Antibody Fv variants against a YcfA-like protein

The only tryptophan in this YcfA-like protein sat in a helix at the binding site, beside a nonpolar patch edged with charged and polar residues. All structures and binding effects described here were computed, and none has been tested by experiment.

Target sequence: MLGLGNGLCSVRRHVGRIRRTWERVINGEADANLDFDDVITLLMALGFRQRVRGSHHALMRPKLDRPLTLQRAGNKAKPYQVRQVRAVILAYNLDLEV

Starting Fv: VH: QVQLQESGPGLVAPSQSLSITCTVSGFSLANRYVNWVRQPPGKGLEWLGMILDDGSTGYNSALKSRLSISKDNSKSQVFLKMNSLHTDDTARYYCARDNHISLDYWGQGTTLTVSS VL: DIVLTQSPASLSASVGETVTITCRASGNINDRLAWYQQKQGKSPQLLVYYTSYLQDGVPSRFSGSGSGTQYSLKINSLQPDDFGSYYCQHGDNSTATFGGGTKLEIK

Numbering runs sequentially along each chain, not by an antibody scheme. Binder residues carry VH or VL, and all others belong to the target.

At the start, VH I101 lay against W22, I26 and L90, and VH H100 against E23, I26 and N27. VL Y49, VL Y50 and VL Y53 gathered around L90. Salt bridges joined VH R32 and VH R97 to D95, and VH D53 to R20.

The first variant combined VH L52->K with VL N93->Y and was predicted to bind more tightly, becoming the running best. Neither old residue had made a steady contact, nor did the new lysine. The tyrosine, however, rested against E23 and N27 and hydrogen-bonded to N27. Its greater reach plausibly helped, though the two changes were not separated.

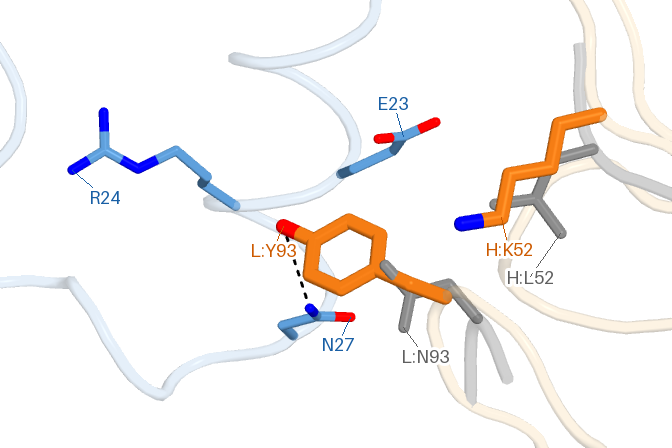
VL N93->Y and VH L52->K with target E23, R24 and N27, showing old side chains in gray, new ones in orange and target residues in blue. Only one of the repeated predictions is pictured each time, with dashes for its possible hydrogen bonds; only those that persist from model to model count as bonds in the text.

With VH D98->E and VH I101->L added, the modelled interface improved again, and both were kept. VH position 98 had no steady contact either way, and the leucine retained only I26 of the isoleucine's three partners. Meanwhile VH Y33 gained contacts with R19, R20 and E23, and VH D53 no longer sat close to the like-charged E23. The benefit may have come from this resettling, since the local contacts do not explain it.

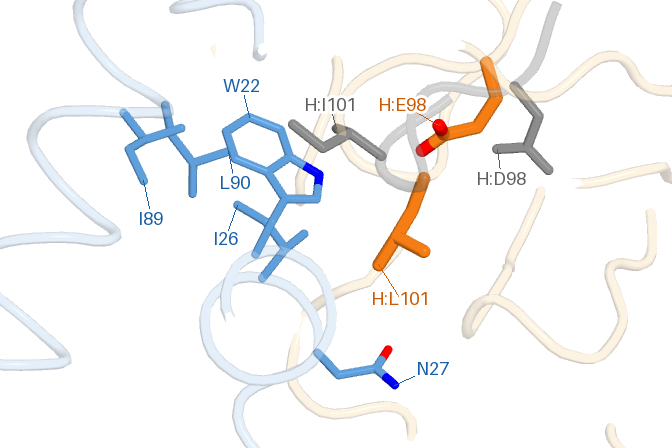
VH I101->L and VH D98->E with target W22, I26, N27, I89 and L90.

VH R32->K with VL D92->S left predicted binding about the same, so the running best stood. Lysine preserved the salt bridge to D95, suggesting that either positive side chain could serve. The serine only grazed N27, losing the backbone hydrogen bond the aspartate had made.

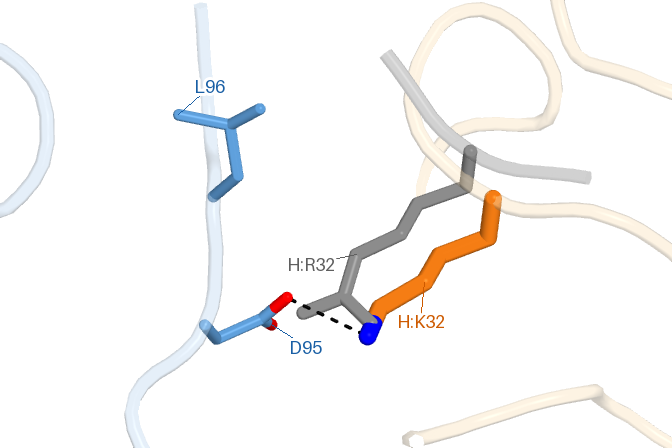
VH R32->K with target D95 and L96.

Pairing VL Y50->V with VL Y93->R made the Fv far less likely to bind, by the model, and no reliable pose emerged. VL Y50 had covered I26, R86 and L90 and hydrogen-bonded to the I26 backbone. VL Y93 by now lay across E23, I26 and N27, with a hydrogen bond to W22. Losing two broad rings at once was probably too costly.

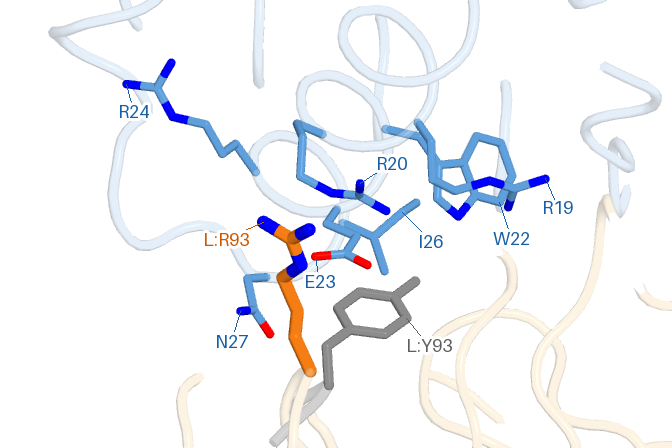
VL Y93->R overlaid on the earlier design's pose, with target R19, R20, W22, E23, R24, I26 and N27.

The calculation disfavored VH R97->K plus VL R32->L. The lysine formed a salt bridge with D95, which the arginine in the running best only brushed. But VL R32 had pressed against N27 and E29, hydrogen-bonding to the N27 backbone and pairing with the charge of E29. Leucine can form neither bond and hardly reached the target, making it the likelier culprit.

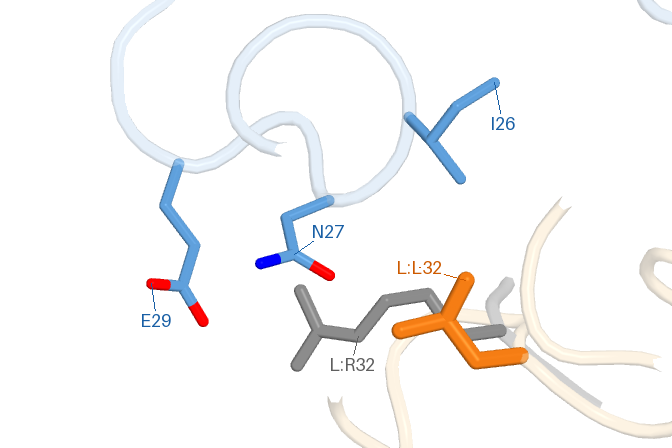
VL R32->L with target I26, N27 and E29.

VH H100->E together with VL R32->N was strongly disfavored and could not be placed with confidence. In the running best, VH H100 nestled among W22, I89, L90 and N93, hydrogen-bonding to N93 and the L94 backbone. A carboxylate would presumably sit poorly in that largely nonpolar spot, while asparagine lacked the charge to pair with E29.

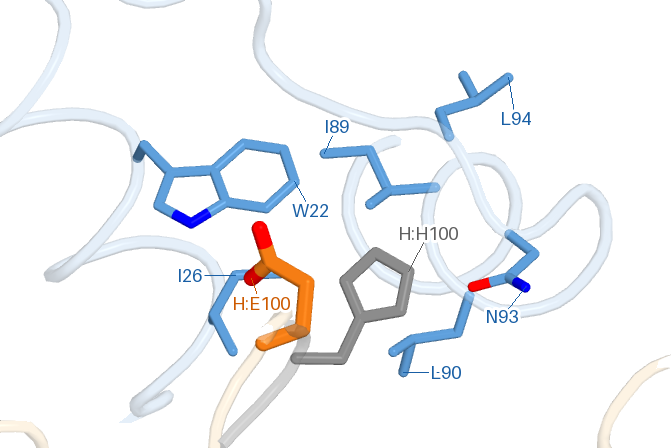
VH H100->E overlaid on the earlier design's pose, with target W22, I26, I89, L90, N93 and L94.

VH L101->F and VL R32->S gave much weaker predicted binding, again without a dependable pose. Phenylalanine may have crowded the place where leucine met I26, but losing the arginine's hold on N27 and E29 could also account for the result.

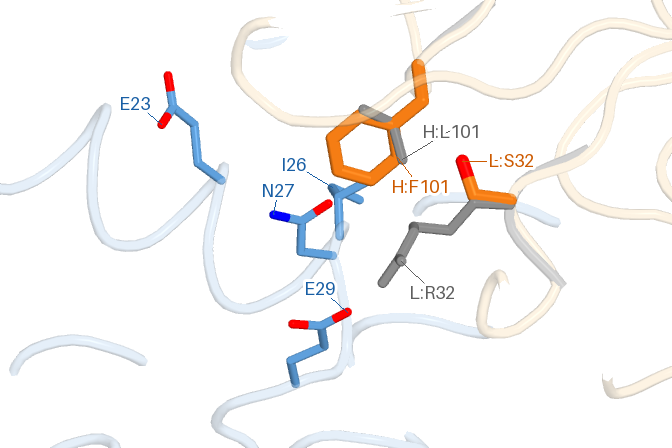
VH L101->F and VL R32->S overlaid on the earlier design's pose, with target E23, I26, N27 and E29.

The modelled interface deteriorated with VH D53->R and VH R97->N. The aspartate's salt bridge to R20 gave way to an arginine lying against R19, where the like charges probably repelled. VH N31 and VH Y33 also lost contacts with these target arginines, and the asparagine gave up a marginal touch on D95.

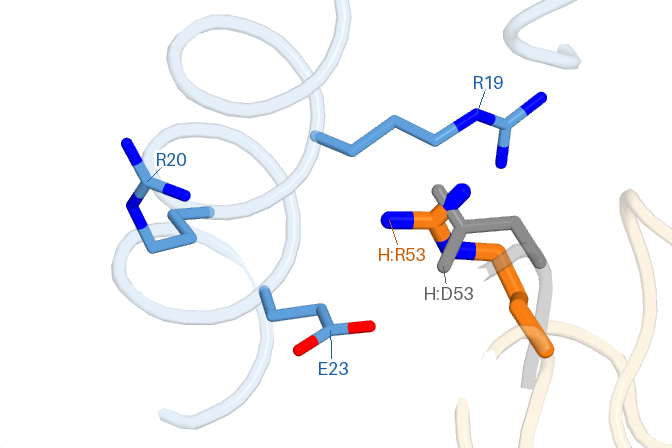
VH D53->R with target R19, R20 and E23.

A variant carrying VL Y49->L and VL D92->H was predicted to bind more weakly. The tyrosine had rested on L90 and N93 and hydrogen-bonded to the L90 backbone, whereas leucine scarcely met L90. The histidine leaned on N27 and hydrogen-bonded to E29, but VL R32 stopped packing against E29 and VL Y93 lost its bond to W22. The new ring may have disturbed its neighbors.

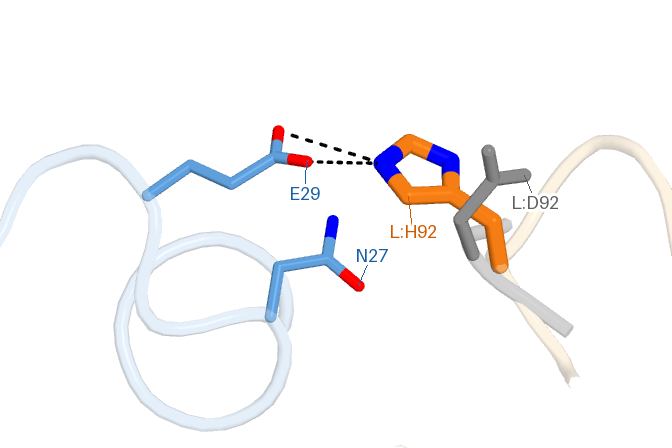
VL D92->H with target N27 and E29.

VL Y49->I with VL Y93->F made no real difference to the prediction and was not kept. Isoleucine also made little contact with L90, so the tyrosine at VL position 49 looked replaceable. Phenylalanine lost the W22 hydrogen bond and the N27 contact but still covered E23 and I26, suggesting that the ring mattered more than its hydroxyl.

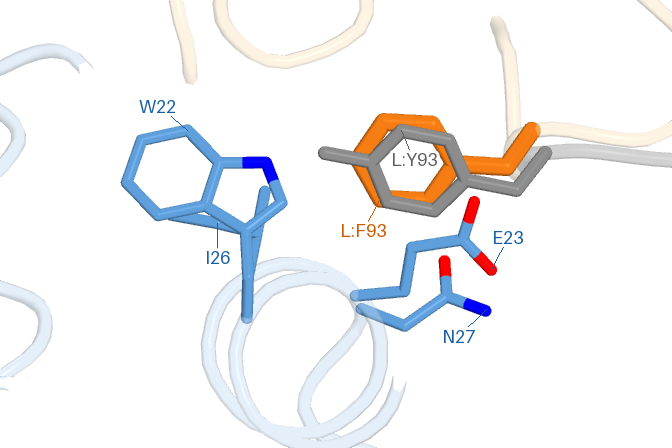
VL Y93->F with target W22, E23, I26 and N27.

After VH Y33->F and VL R32->Y, the Fv was much less likely to bind, by the model, and had no trustworthy pose. VH Y33 had lain along R19 and E23, hydrogen-bonding to R20 and E23. The variant removed that hydroxyl along with the positive charge facing E29, so the blame could not be divided.

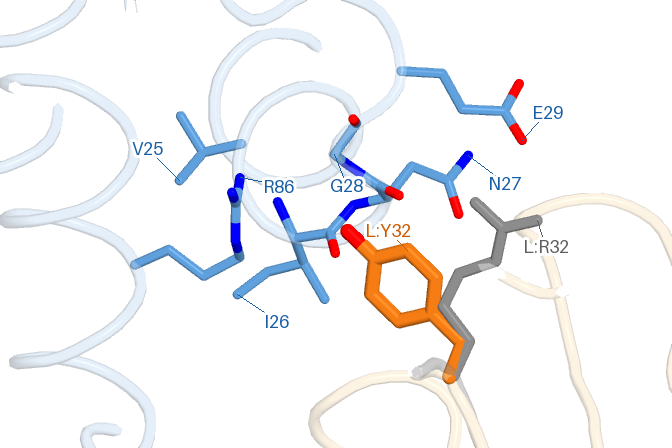
VL R32->Y overlaid on the earlier design's pose, with target V25, I26, N27, G28, E29 and R86.

The calculation was indifferent to VH Y33->Q with VL N30->L, and the running best stayed. Glutamine made no steady contact, and the salt bridges from VH D53 and VH D54 to R20 disappeared. Leucine settled against E29, which asparagine had only skimmed. Either this compensated, or the VH Y33 contacts were worth less than they looked.

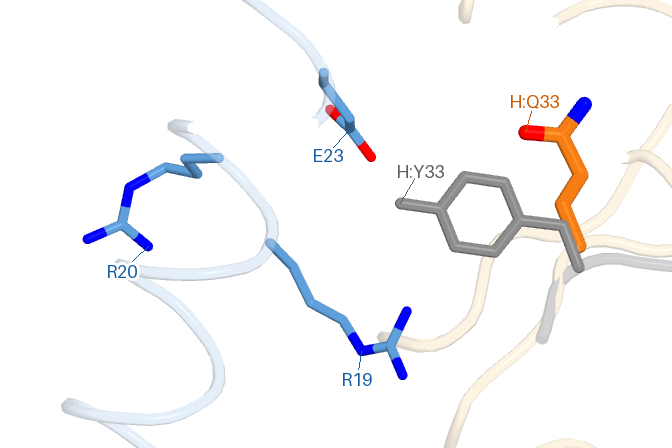
VH Y33->Q with target R19, R20 and E23.

VH K52->L and VL Y93->N, both returns to starting residues, were heavily disfavored, leaving no convincing pose. In the running best the lysine had come to form a salt bridge with E23. Removing it and the tyrosine ring stripped two partners from that glutamate, consistent with the earlier gain from this pair.

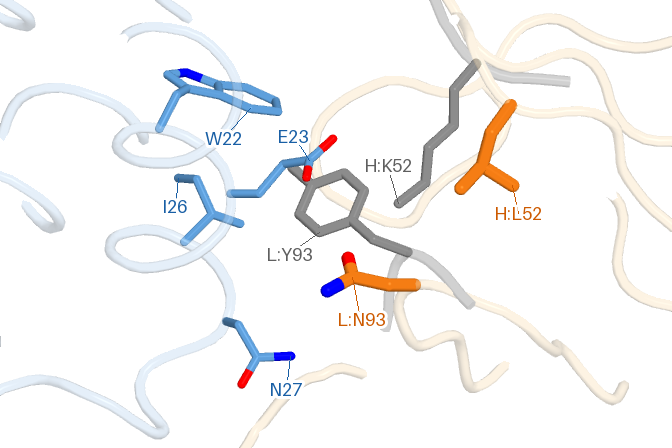
VL Y93->N and VH K52->L overlaid on the earlier design's pose, with target W22, E23, I26 and N27.

With VH Y33->D and VL N30->Q, the modelled interface deteriorated sharply. The aspartate traded the tyrosine's contacts for a salt bridge to R19, but sat near E23, as VH D53 now did too. The glutamine remained peripheral, like the asparagine before it. Since a neutral replacement for VH Y33 had been tolerated, repulsion from E23 seemed the best explanation.

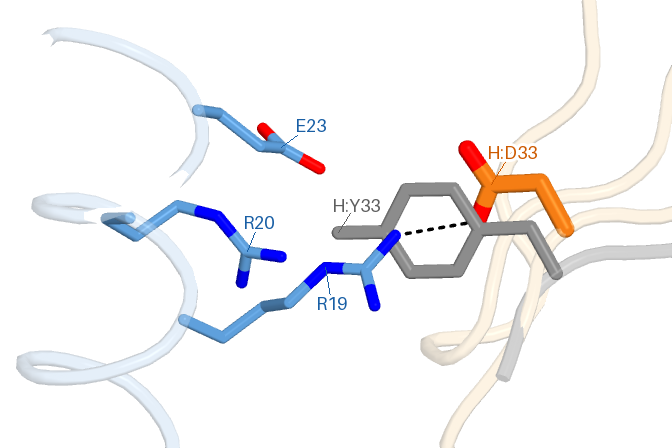
VH Y33->D with target R19, R20 and E23.

VH R32->K, this time with VH D53->S, was favored by the calculation and became the running best. Lysine again held D95, while serine gave up the R20 salt bridge and only brushed R19. VH N31 gained a contact with E97, but VH Y33 and VH D54 lost their bonds to R20. These contacts do not readily explain the gain. Having less negative charge near E23 may have helped, though the serine was never tested alone.

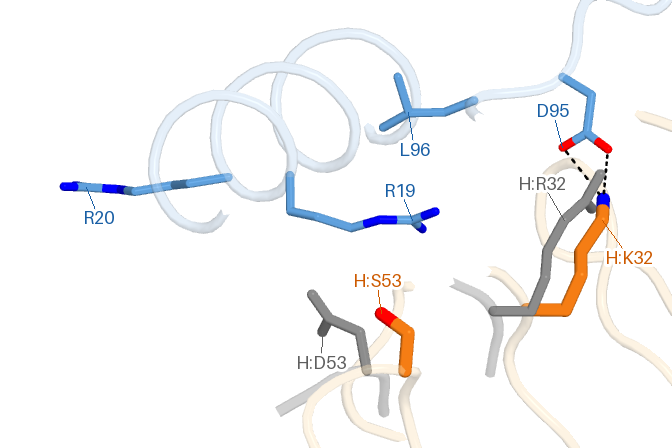
VH R32->K and VH D53->S with target R19, R20, D95 and L96.

Made on that design, VL R32->N plus VL Y93->N was predicted to bind far more weakly, and no pose was reliable. The two long side chains had both contacted N27 while reaching E29 and W22, respectively. Two short amides probably could not span that surface.

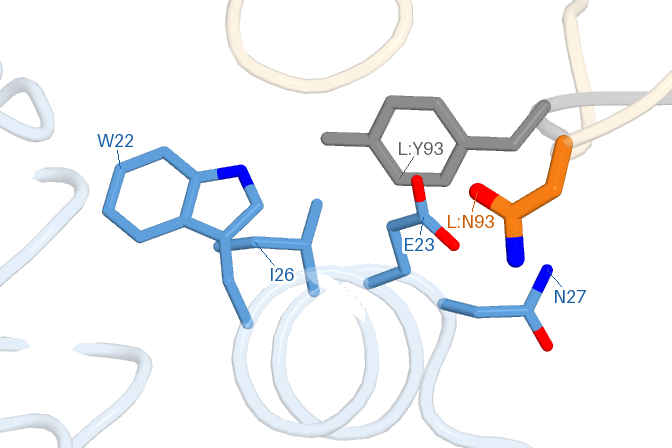
VL Y93->N overlaid on the earlier design's pose, with target W22, E23, I26 and N27.

The best design overall carried VH R32->K, VH L52->K, VH D53->S, VH D98->E, VH I101->L and VL N93->Y. It had a confidently modelled interface and was predicted to bind far more tightly than the start.

Final Fv: VH: QVQLQESGPGLVAPSQSLSITCTVSGFSLANKYVNWVRQPPGKGLEWLGMIKSDGSTGYNSALKSRLSISKDNSKSQVFLKMNSLHTDDTARYYCARENHLSLDYWGQGTTLTVSS VL: DIVLTQSPASLSASVGETVTITCRASGNINDRLAWYQQKQGKSPQLLVYYTSYLQDGVPSRFSGSGSGTQYSLKINSLQPDDFGSYYCQHGDYSTATFGGGTKLEIK

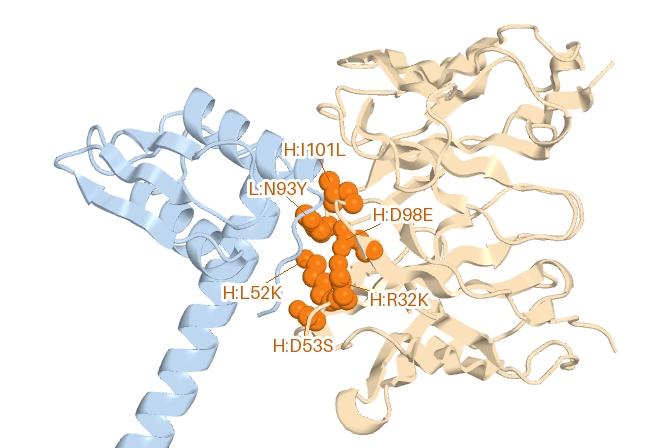
The final complex, with the target in pale blue, the binder in pale orange and side chains that differ from the start as orange spheres.

For this target, the predictions favored rings over the patch formed by W22, I26, I89 and L90: histidine at VH 100, tyrosine at VL 50, and tyrosine or phenylalanine at VL 93, with leucine at VH 101 meeting I26. They also favored positive partners for the surrounding acids: arginine at VL 32 for E29 and the N27 backbone, lysine at VH 52 for E23, and lysine or arginine at VH 32 for D95. Salt bridges to R20 appeared dispensable.

Every variant that replaced VL R32 was disfavored, as were those with a nonaromatic residue at VL 93, an acid at VH 33 or VH 100, or arginine at VH 53 beside R19. Because changes always came in pairs, these single-position preferences remain inferences.